# Designing a nanobody against a Wenxinia marina lysozyme inhibitor

The target is the membrane-bound lysozyme inhibitor of c-type lysozyme from Wenxinia marina.

Target sequence: MMPRIMVTGAACLAATAAAADADMRRIDYTCDRGALIEAAYFDVDGEPEAVALTLEGRLIGLFAENTGAQVRYGWPSDGSNYVWLIEGGAAQLLWSNGAEQSESVLLQECLPE

Starting nanobody, numbered sequentially along its chain: QVQLQESGGGLVQAGGSLRLSCKASGILSDMTVLTWYRQAPGKERELVALILAESLRLTVDSVKGRFTISRDNVQNTVYLEMNNLKPEDTAVYYCNAVDLGSGEEYWGQGTQVTVSS

This is the structural model for those sequences.
Amino acid sequence: MMPRIMVTGAACLAATAAAADADMRRIDYTCDRGALIEAAYFDVDGEPEAVALTLEGRLIGLFAENTGAQVRYGWPSDGSNYVWLIEGGAAQLLWSNGAEQSESVLLQECLPE
Amino acid sequence: QVQLQESGGGLVQAGGSLRLSCKASGILSDMTVLTWYRQAPGKERELVALILAESLRLTVDSVKGRFTISRDNVQNTVYLEMNNLKPEDTAVYYCNAVDLGSGEEYWGQGTQVTVSS
Repeated sequence: MMPRIMVTGAACLAATAAAADADMRRIDYTCDRGALIEAAYFDVDGEPEAVALTLEGRLIGLFAENTGAQVRYGWPSDGSNYVWLIEGGAAQLLWSNGAEQSESVLLQECLPE
Repeated sequence: QVQLQESGGGLVQAGGSLRLSCKASGILSDMTVLTWYRQAPGKERELVALILAESLRLTVDSVKGRFTISRDNVQNTVYLEMNNLKPEDTAVYYCNAVDLGSGEEYWGQGTQVTVSS
């Protein structure tokens, strides 16, 4: 689109500053068989950075691993850990076994409430 | 009821260091996310660092390598170690706790950090 010349240097004290902030979005999921996951997503500059999940009364933290159209959260090590995979608005909880280099599905069809 | 109290702010010269503390006066659940925010005059409150789960730590790019978040579960305290401070770090720093299970959120009253050039 053709840009219009607009002199908008007027907002010396904007009510809303355009700042590069992390924000937290809380989404509750219901997974297969009724399992519940509460998630908090932390984005910085509009990019996924981390997620906190509740699982069995514990808090699990995972880092974003940007891989194109999917959003995958994991732990950067060659050990074993959880993976939270989001695809088309639905999520899955996986277990990554570093020793076997395999992933097992723990929960699937996790949909936002 | 949980109350959060920040301390350790003050006036420091550029290049200096401070350690902020956030002490909780009640019981925080194992599903609590602990975060440091800051607010400079005329700006919106912004995330600085967070700690969740056992060892997941996140610091924003503007302070990466200079600030470190940590927690002491025995003392029920979260720390923000700030090194190589710059005038642009001048702000009120706030501690925040959110229990993901209950949705309960708590804020401290803040501690002023002023970095002179």

Every structure and every change in binding here comes from computation, not measurement.

## 1. p.Arg57Lys

Arg57, in the binder's CDR2, only grazes target Phe63. Does the p.Arg57Lys variant bind less or more avidly than the starting design?

About equally avidly, by prediction. The binder shifts, but lysine keeps the positive charge and the same marginal contact. The starting design remains the running best.

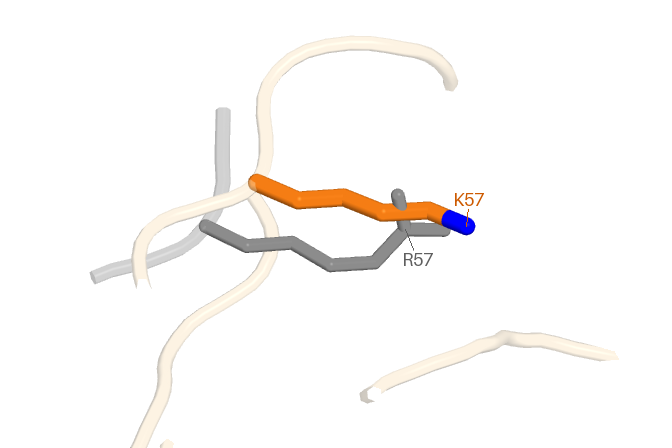
The p.Arg57Lys site, with the old side chain gray and the new one orange; target residues, blue in other close-ups, are too distant to appear. Dashes in these pictures mark polar contacts in a single prediction; the text goes by what most predictions agree on, which may be fewer bonds.

## 2. p.Leu56Phe

CDR2's Leu56 rests against target Gly61, Leu62, Phe63 and Trp75. Could p.Leu56Phe cost the binder some of its grip?

No, the predicted grip tightens, and this variant becomes the running best. In a shifted pose, Phe56 keeps those partners and adds target Ala50. A larger nonpolar ring probably fills this partly aromatic patch more fully.

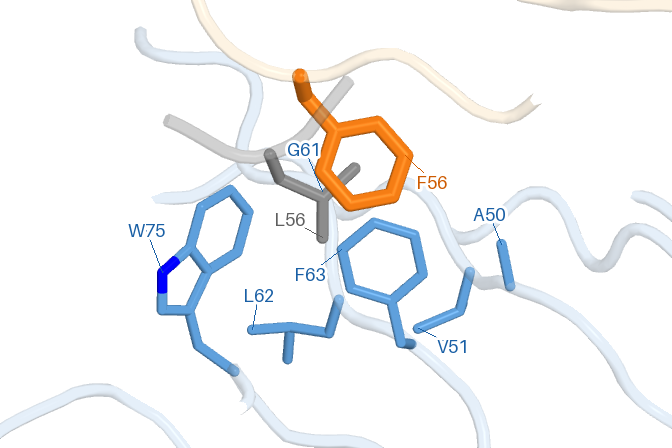
The p.Leu56Phe replacement among target Ala50, Gly61, Leu62, Phe63 and Trp75.

## 3. p.Ser55Ala

CDR2's Ser55 just brushes target Trp75. Does p.Ser55Ala make this a weaker binder?

Not weaker, just about equivalent in the model, so serine stays. Alanine makes the same glancing contact, suggesting that the hydroxyl contributes little.

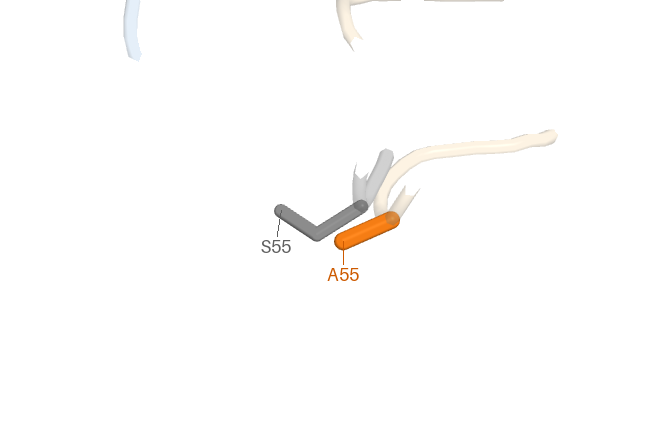
The p.Ser55Ala site, with no target residue near enough to draw.

## 4. p.Phe56Leu/p.Leu58Ile

Binder Phe56 covers the patch around target Phe63 and Trp75, and binder Leu58 also meets Phe63. What is the verdict on p.Phe56Leu/p.Leu58Ile: tighter, looser or the same?

Far looser, by prediction, with no reliable bound arrangement. Giving up the ring probably explains part of this. The starting design has a defined interface with Leu56, so isoleucine's different branching may also fit poorly.

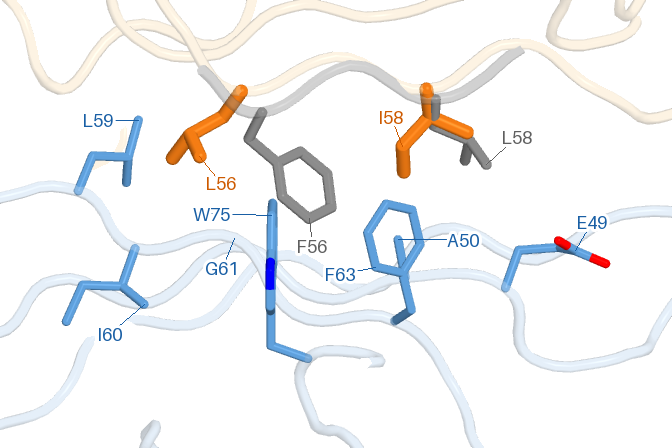
The p.Phe56Leu/p.Leu58Ile variant laid onto the earlier pose, near target Glu49, Ala50, Phe63 and Trp75.

## 5. p.Phe56Gly

The binder's Phe56 touches target Ala50, Gly61, Leu62, Phe63 and Trp75. Would p.Phe56Gly hurt how the binder sticks?

Yes, it is predicted to hurt. The pose shifts, and glycine retains only a faint contact with target Trp75. Removing the side chain likely leaves this hydrophobic patch uncovered.

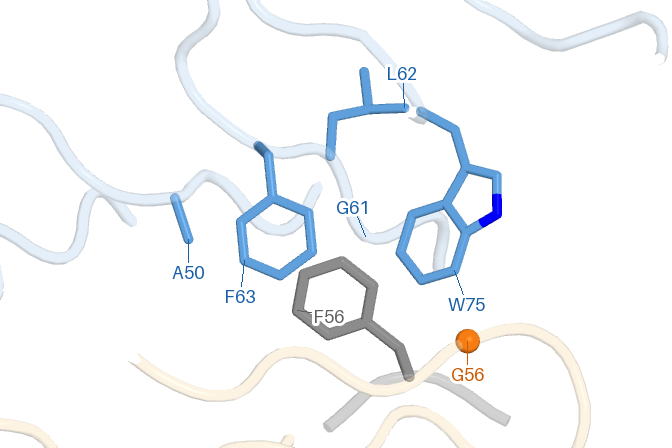
The p.Phe56Gly replacement beside target Ala50, Gly61, Leu62, Phe63 and Trp75.

## 6. p.Leu50Arg/p.Val98Ile

CDR2's Leu50 leans on target Phe42, and CDR3's Val98 on target Met24. Gain, loss or no change from p.Leu50Arg/p.Val98Ile?

A large predicted loss, and the binder cannot be placed with confidence. Putting a charged arginine into a nonpolar contact seems the likelier cause, though neither replacement is tested alone.

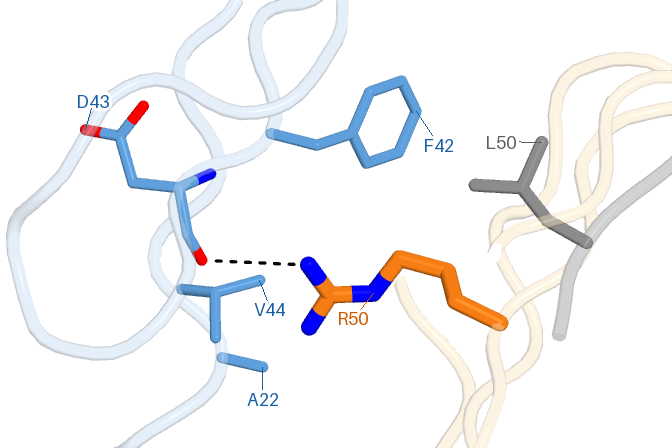
The p.Leu50Arg replacement near target Ala22, Phe42, Asp43 and Val44.

## 7. p.Leu100Asn/p.Gly101Ser

In CDR3, Leu100 sits against target Arg26, Ala40, Ala52, Thr54 and Leu59, while Gly101 skims target Glu38. Does p.Leu100Asn/p.Gly101Ser bind less or more avidly than the running best?

Less avidly, in the model, and in a different pose. Asn100 hydrogen-bonds to the target's Gly61 backbone and Asn81, while Ser101 grazes target Ser80 and Trp95. The added polarity may cost CDR3 its hold on the original, largely nonpolar site.

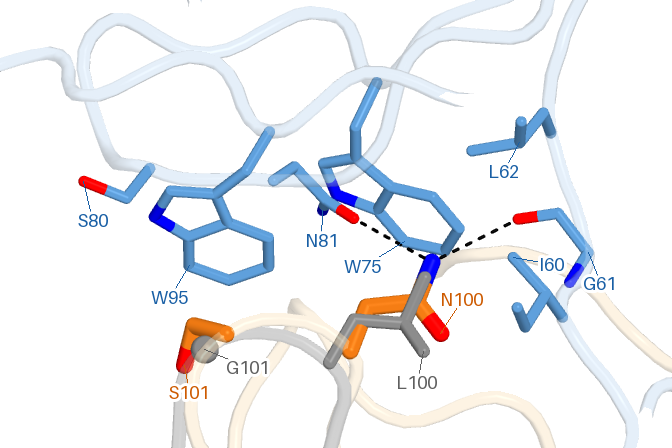
The p.Leu100Asn/p.Gly101Ser sites near target Gly61, Ser80, Asn81 and Trp95, with the old binder laid onto the new pose.

## 8. p.Leu100Glu

Binder Leu100 touches both the target's positive Arg26 and its nonpolar Ala40, Ala52 and Leu59. Could p.Leu100Glu cost some grip?

Yes, the predicted grip loosens greatly, and no convincing pose emerges. Burying a carboxylate among nonpolar groups probably costs more than the nearby arginine can repay.

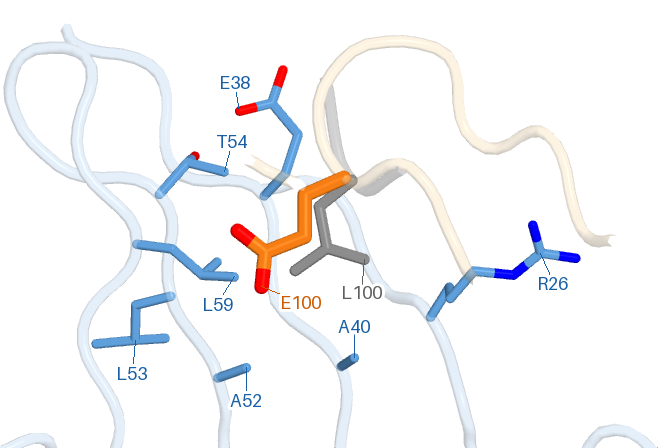
The p.Leu100Glu variant laid onto the earlier pose, among target Arg26, Glu38, Ala40, Ala52 and Leu59.

## 9. p.Phe56Leu/p.Val98Gln

Binder Phe56 lies against the target's Phe63 and Trp75 patch, and binder Val98 against target Met24. Does p.Phe56Leu/p.Val98Gln make a weaker binder?

Yes, a much weaker one is predicted, with no dependable contacts to inspect. Beyond the lost ring, a polar amide may be a poor partner for methionine.

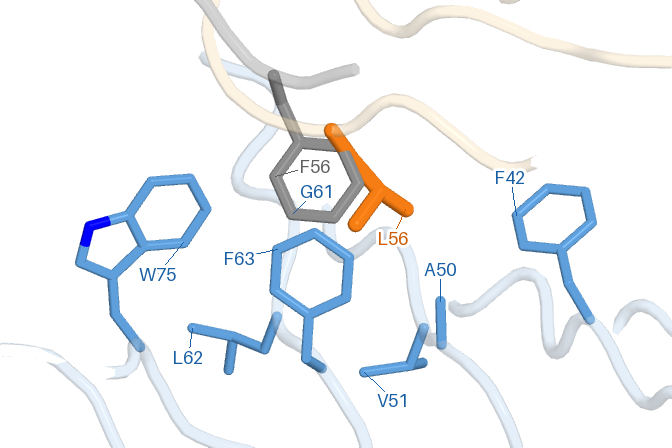
The p.Phe56Leu replacement with target Phe42, Ala50, Phe63 and Trp75.

## 10. p.Ser55Met/p.Gly103Glu

Binder Ser55 hardly reaches target Trp75, while CDR3's Gly103 makes a backbone hydrogen bond to target Arg26. Is binding tighter, looser or the same with p.Ser55Met/p.Gly103Glu?

Looser, as computed. Met55 still only brushes Trp75, and Glu103 lies against Arg26 but close to target Asp28. As the pose shifts, binder Val60 gains target Val44 and binder Leu100 loses target Ala52. Repulsion between the two acids is a plausible cause, though methionine's share is unknown.

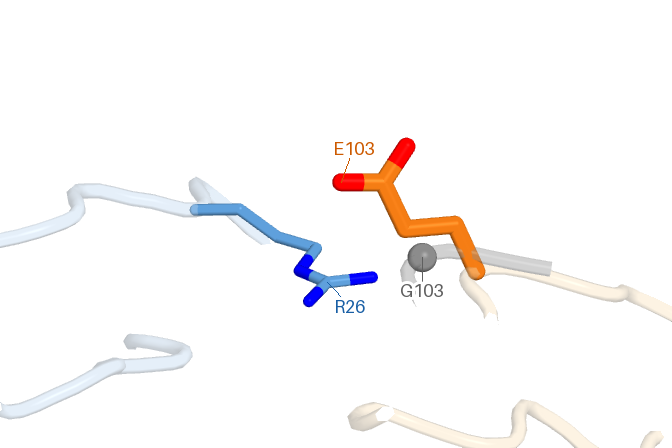
The p.Gly103Glu replacement beside target Arg26.

## 11. p.Met31Tyr/p.Phe56Leu

CDR1's Met31 contacts target Thr54, Gly57 and Arg58, and binder Phe56 covers the patch around target Phe63. Would p.Met31Tyr/p.Phe56Leu hurt how the binder sticks?

Yes, it is predicted to hurt badly, leaving the pose uncertain. Losing Phe56 probably contributes, but there are no reliable contacts to explain so large a drop.

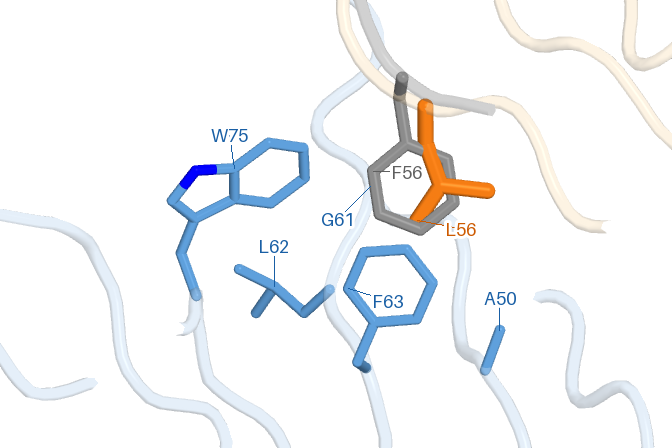
The p.Phe56Leu replacement facing target Ala50, Gly61, Leu62, Phe63 and Trp75.

## 12. p.Leu58Lys/p.Gly103Glu

Binder Leu58 rests on target Phe63, and the backbone of binder Gly103 bonds to target Arg26. Gain, loss or no change from p.Leu58Lys/p.Gly103Glu?

A large computed loss, with no trustworthy pose. Lysine may spoil a nonpolar contact and glutamate may again approach target Asp28, but their effects cannot be separated.

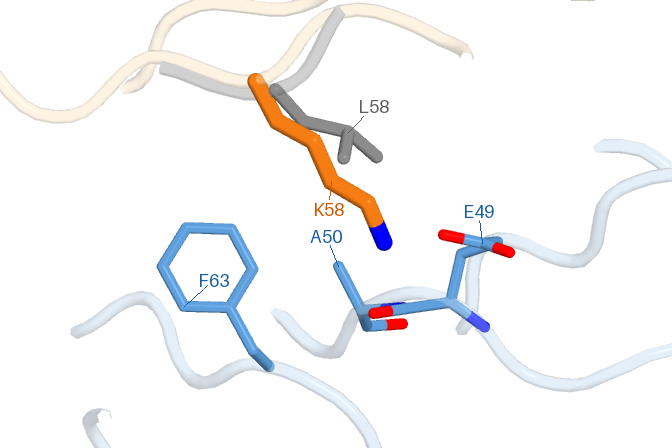
The p.Leu58Lys replacement laid onto the earlier pose, near target Glu49, Ala50 and Phe63.

## 13. p.Phe56Tyr

Binder Phe56 nestles among target Ala50, Gly61, Leu62, Phe63 and Trp75. Does p.Phe56Tyr, which adds only a hydroxyl, bind less or more avidly?

Less avidly, by prediction. Of those partners, Tyr56 keeps only Trp75. The shifted pose brings binder Val33, Leu52 and Leu58 against target Leu59, Gly61 and Glu49 respectively, without making up the loss. The patch seems to have no suitable place for the hydroxyl.

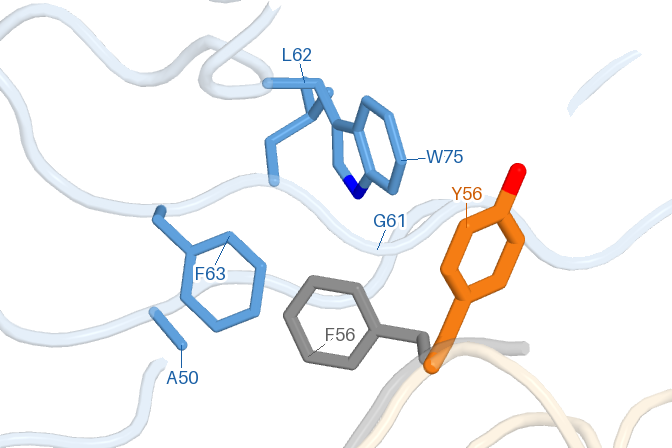
The p.Phe56Tyr replacement with target Ala50, Gly61, Leu62, Phe63 and Trp75.

## 14. p.Met31Phe/p.Leu52Ile

Binder Met31 meets target Thr54, Gly57 and Arg58, and CDR2's Leu52 meets target Ala52 and Leu59. Could p.Met31Phe/p.Leu52Ile cost the binder some grip?

No, the predicted grip tightens greatly, and both replacements join Phe56 in the running best. Ile52 keeps leucine's partners and adds target Ile60 and Gly61, while Phe31 lies on target Gly57 and Arg58. Elsewhere, binder Val33, Leu58 and Leu100 gain target Leu59, Glu49 and Ala39 respectively. The reshaped hydrophobic side chains appear to seat the binder more snugly on the target's strands, though neither can be credited alone.

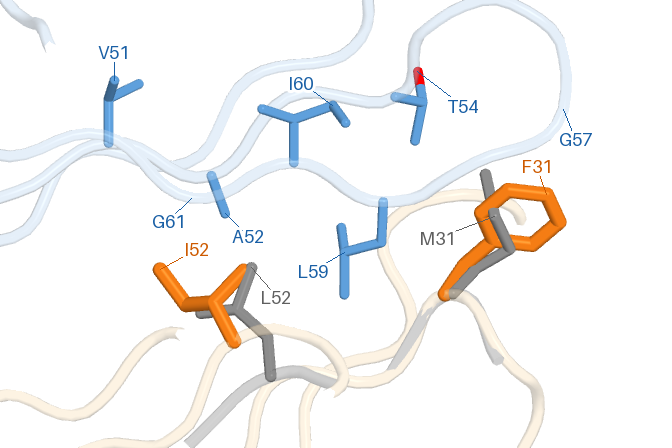
The p.Met31Phe/p.Leu52Ile replacements beside target Ala52, Thr54, Gly57, Leu59, Ile60 and Gly61.

## 15. p.Phe56His/p.Gly103Lys

Binder Phe56 still covers the patch around target Phe63, while binder Gly103 now only grazes target Arg26. Does p.Phe56His/p.Gly103Lys make a weaker binder?

Yes, far weaker in the model. His56 hydrogen-bonds to the target's Gly61 backbone and touches Trp75, but gives up Ala50, Leu62 and Phe63. Lys103 forms salt bridges with target Asp28 and Glu38. Target Arg26 gains a backbone hydrogen bond with Lys103, a salt bridge with binder Glu105 and contact with binder Val98, but loses its bond to binder Leu100. The new polar contacts apparently cannot repay what is lost, most plausibly the nonpolar packing at position 56.

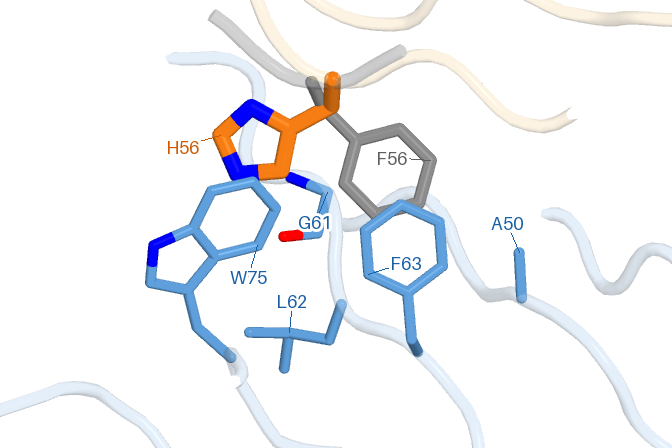
The p.Phe56His replacement among target Ala50, Gly61, Leu62, Phe63 and Trp75.

## 16. p.Val98Phe/p.Leu100Val

Binder Val98 now scarcely reaches target Met24. Binder Leu100 contacts target Ala39, Ala40, Ala52, Leu53 and Thr54, and its backbone bonds to Arg26. What is the verdict on p.Val98Phe/p.Leu100Val: tighter, looser or the same?

Tighter, by prediction, and this becomes the running best. Phe98 spans target Met24, Arg26 and Ala40. Val100 keeps the backbone bond and touches target Glu38, Ala39, Ala40, Thr54 and Leu59. Binder Gly101 adds a backbone bond to Arg26, although binder Val33 loses target Leu59. The ring may fill spare space while the smaller valine keeps its own site nonpolar, but the gain belongs to the pair.

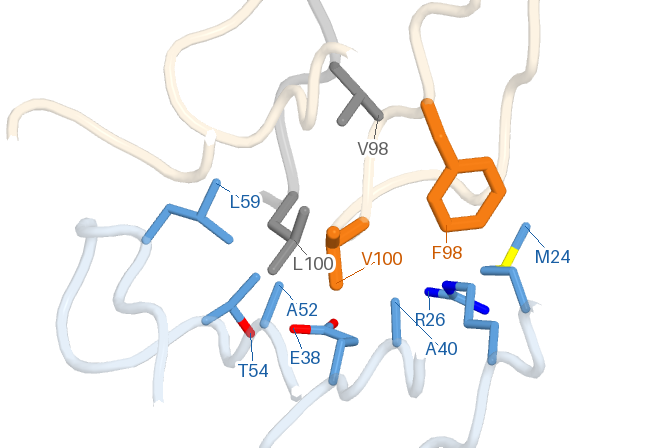
The p.Val98Phe/p.Leu100Val replacements with target Met24, Arg26, Glu38, Ala40, Thr54 and Leu59.

## 17. p.Phe31Tyr

Binder Phe31 now lies against target Thr54, Gly57 and Arg58. Would p.Phe31Tyr hurt how the binder sticks?

No real effect is predicted, so phenylalanine stays. Tyr31 keeps the same partners, suggesting that this more polar site accepts a hydroxyl without benefiting from it.

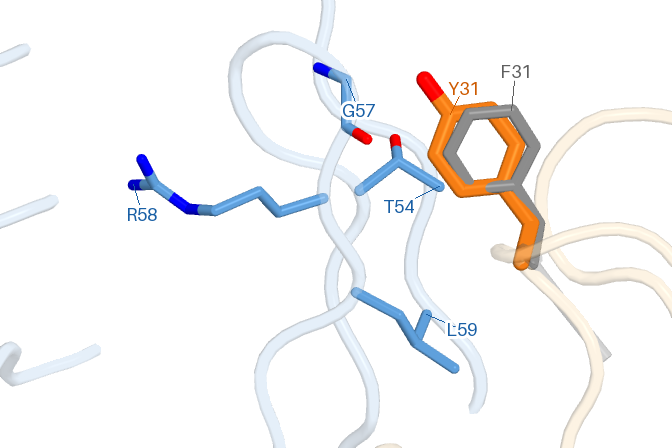
The p.Phe31Tyr replacement beside target Thr54, Gly57, Arg58 and Leu59.

## What does this target want from a binder?

The best design carries p.Met31Phe/p.Leu52Ile/p.Leu56Phe/p.Val98Phe/p.Leu100Val. It is predicted to bind far better than the start, with a confidently modelled interface.

Final sequence: QVQLQESGGGLVQAGGSLRLSCKASGILSDFTVLTWYRQAPGKERELVALIIAESFRLTVDSVKGRFTISRDNVQNTVYLEMNNLKPEDTAVYYCNAFDVGSGEEYWGQGTQVTVSS

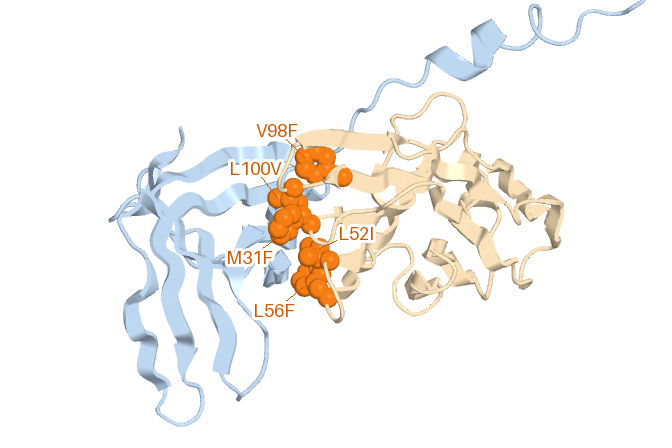
The final complex, with the target pale blue, the binder pale orange and the side chains that differ from the start as orange spheres.

The predictions favor a broad, closely fitted hydrophobic surface laid across the target's strands. Their clearest preference is phenylalanine at binder position 56, against target Ala50, Gly61, Leu62, Phe63 and Trp75. Leucine, glycine and even tyrosine do worse there.

They also favor two pairs on the binder. Ile52, on target Ala52, Leu59 and Gly61, goes with an aromatic residue at 31, where tyrosine does about as well as phenylalanine in the final design. Bulky Phe98, by target Met24, goes with compact, nonpolar Val100, while the CDR3 backbone hydrogen-bonds to target Arg26. Supporting contacts come from binder Val33 and Leu50 on target Phe42, binder Leu58 on target Glu49 and Phe63, binder Leu47 and Val60 on target Val44, and binder Tyr37 on target Ala22.

The predictions disfavor charged or polar side chains in the nonpolar contacts, most directly glutamate at binder position 100. Variants carrying Arg50, His56, Lys58, Gln98 or Asn100 also lose, as do those with Ile58 or either charge at 103, though each comes with another replacement. Even new salt bridges do not rescue a variant that gives up its hydrophobic fit.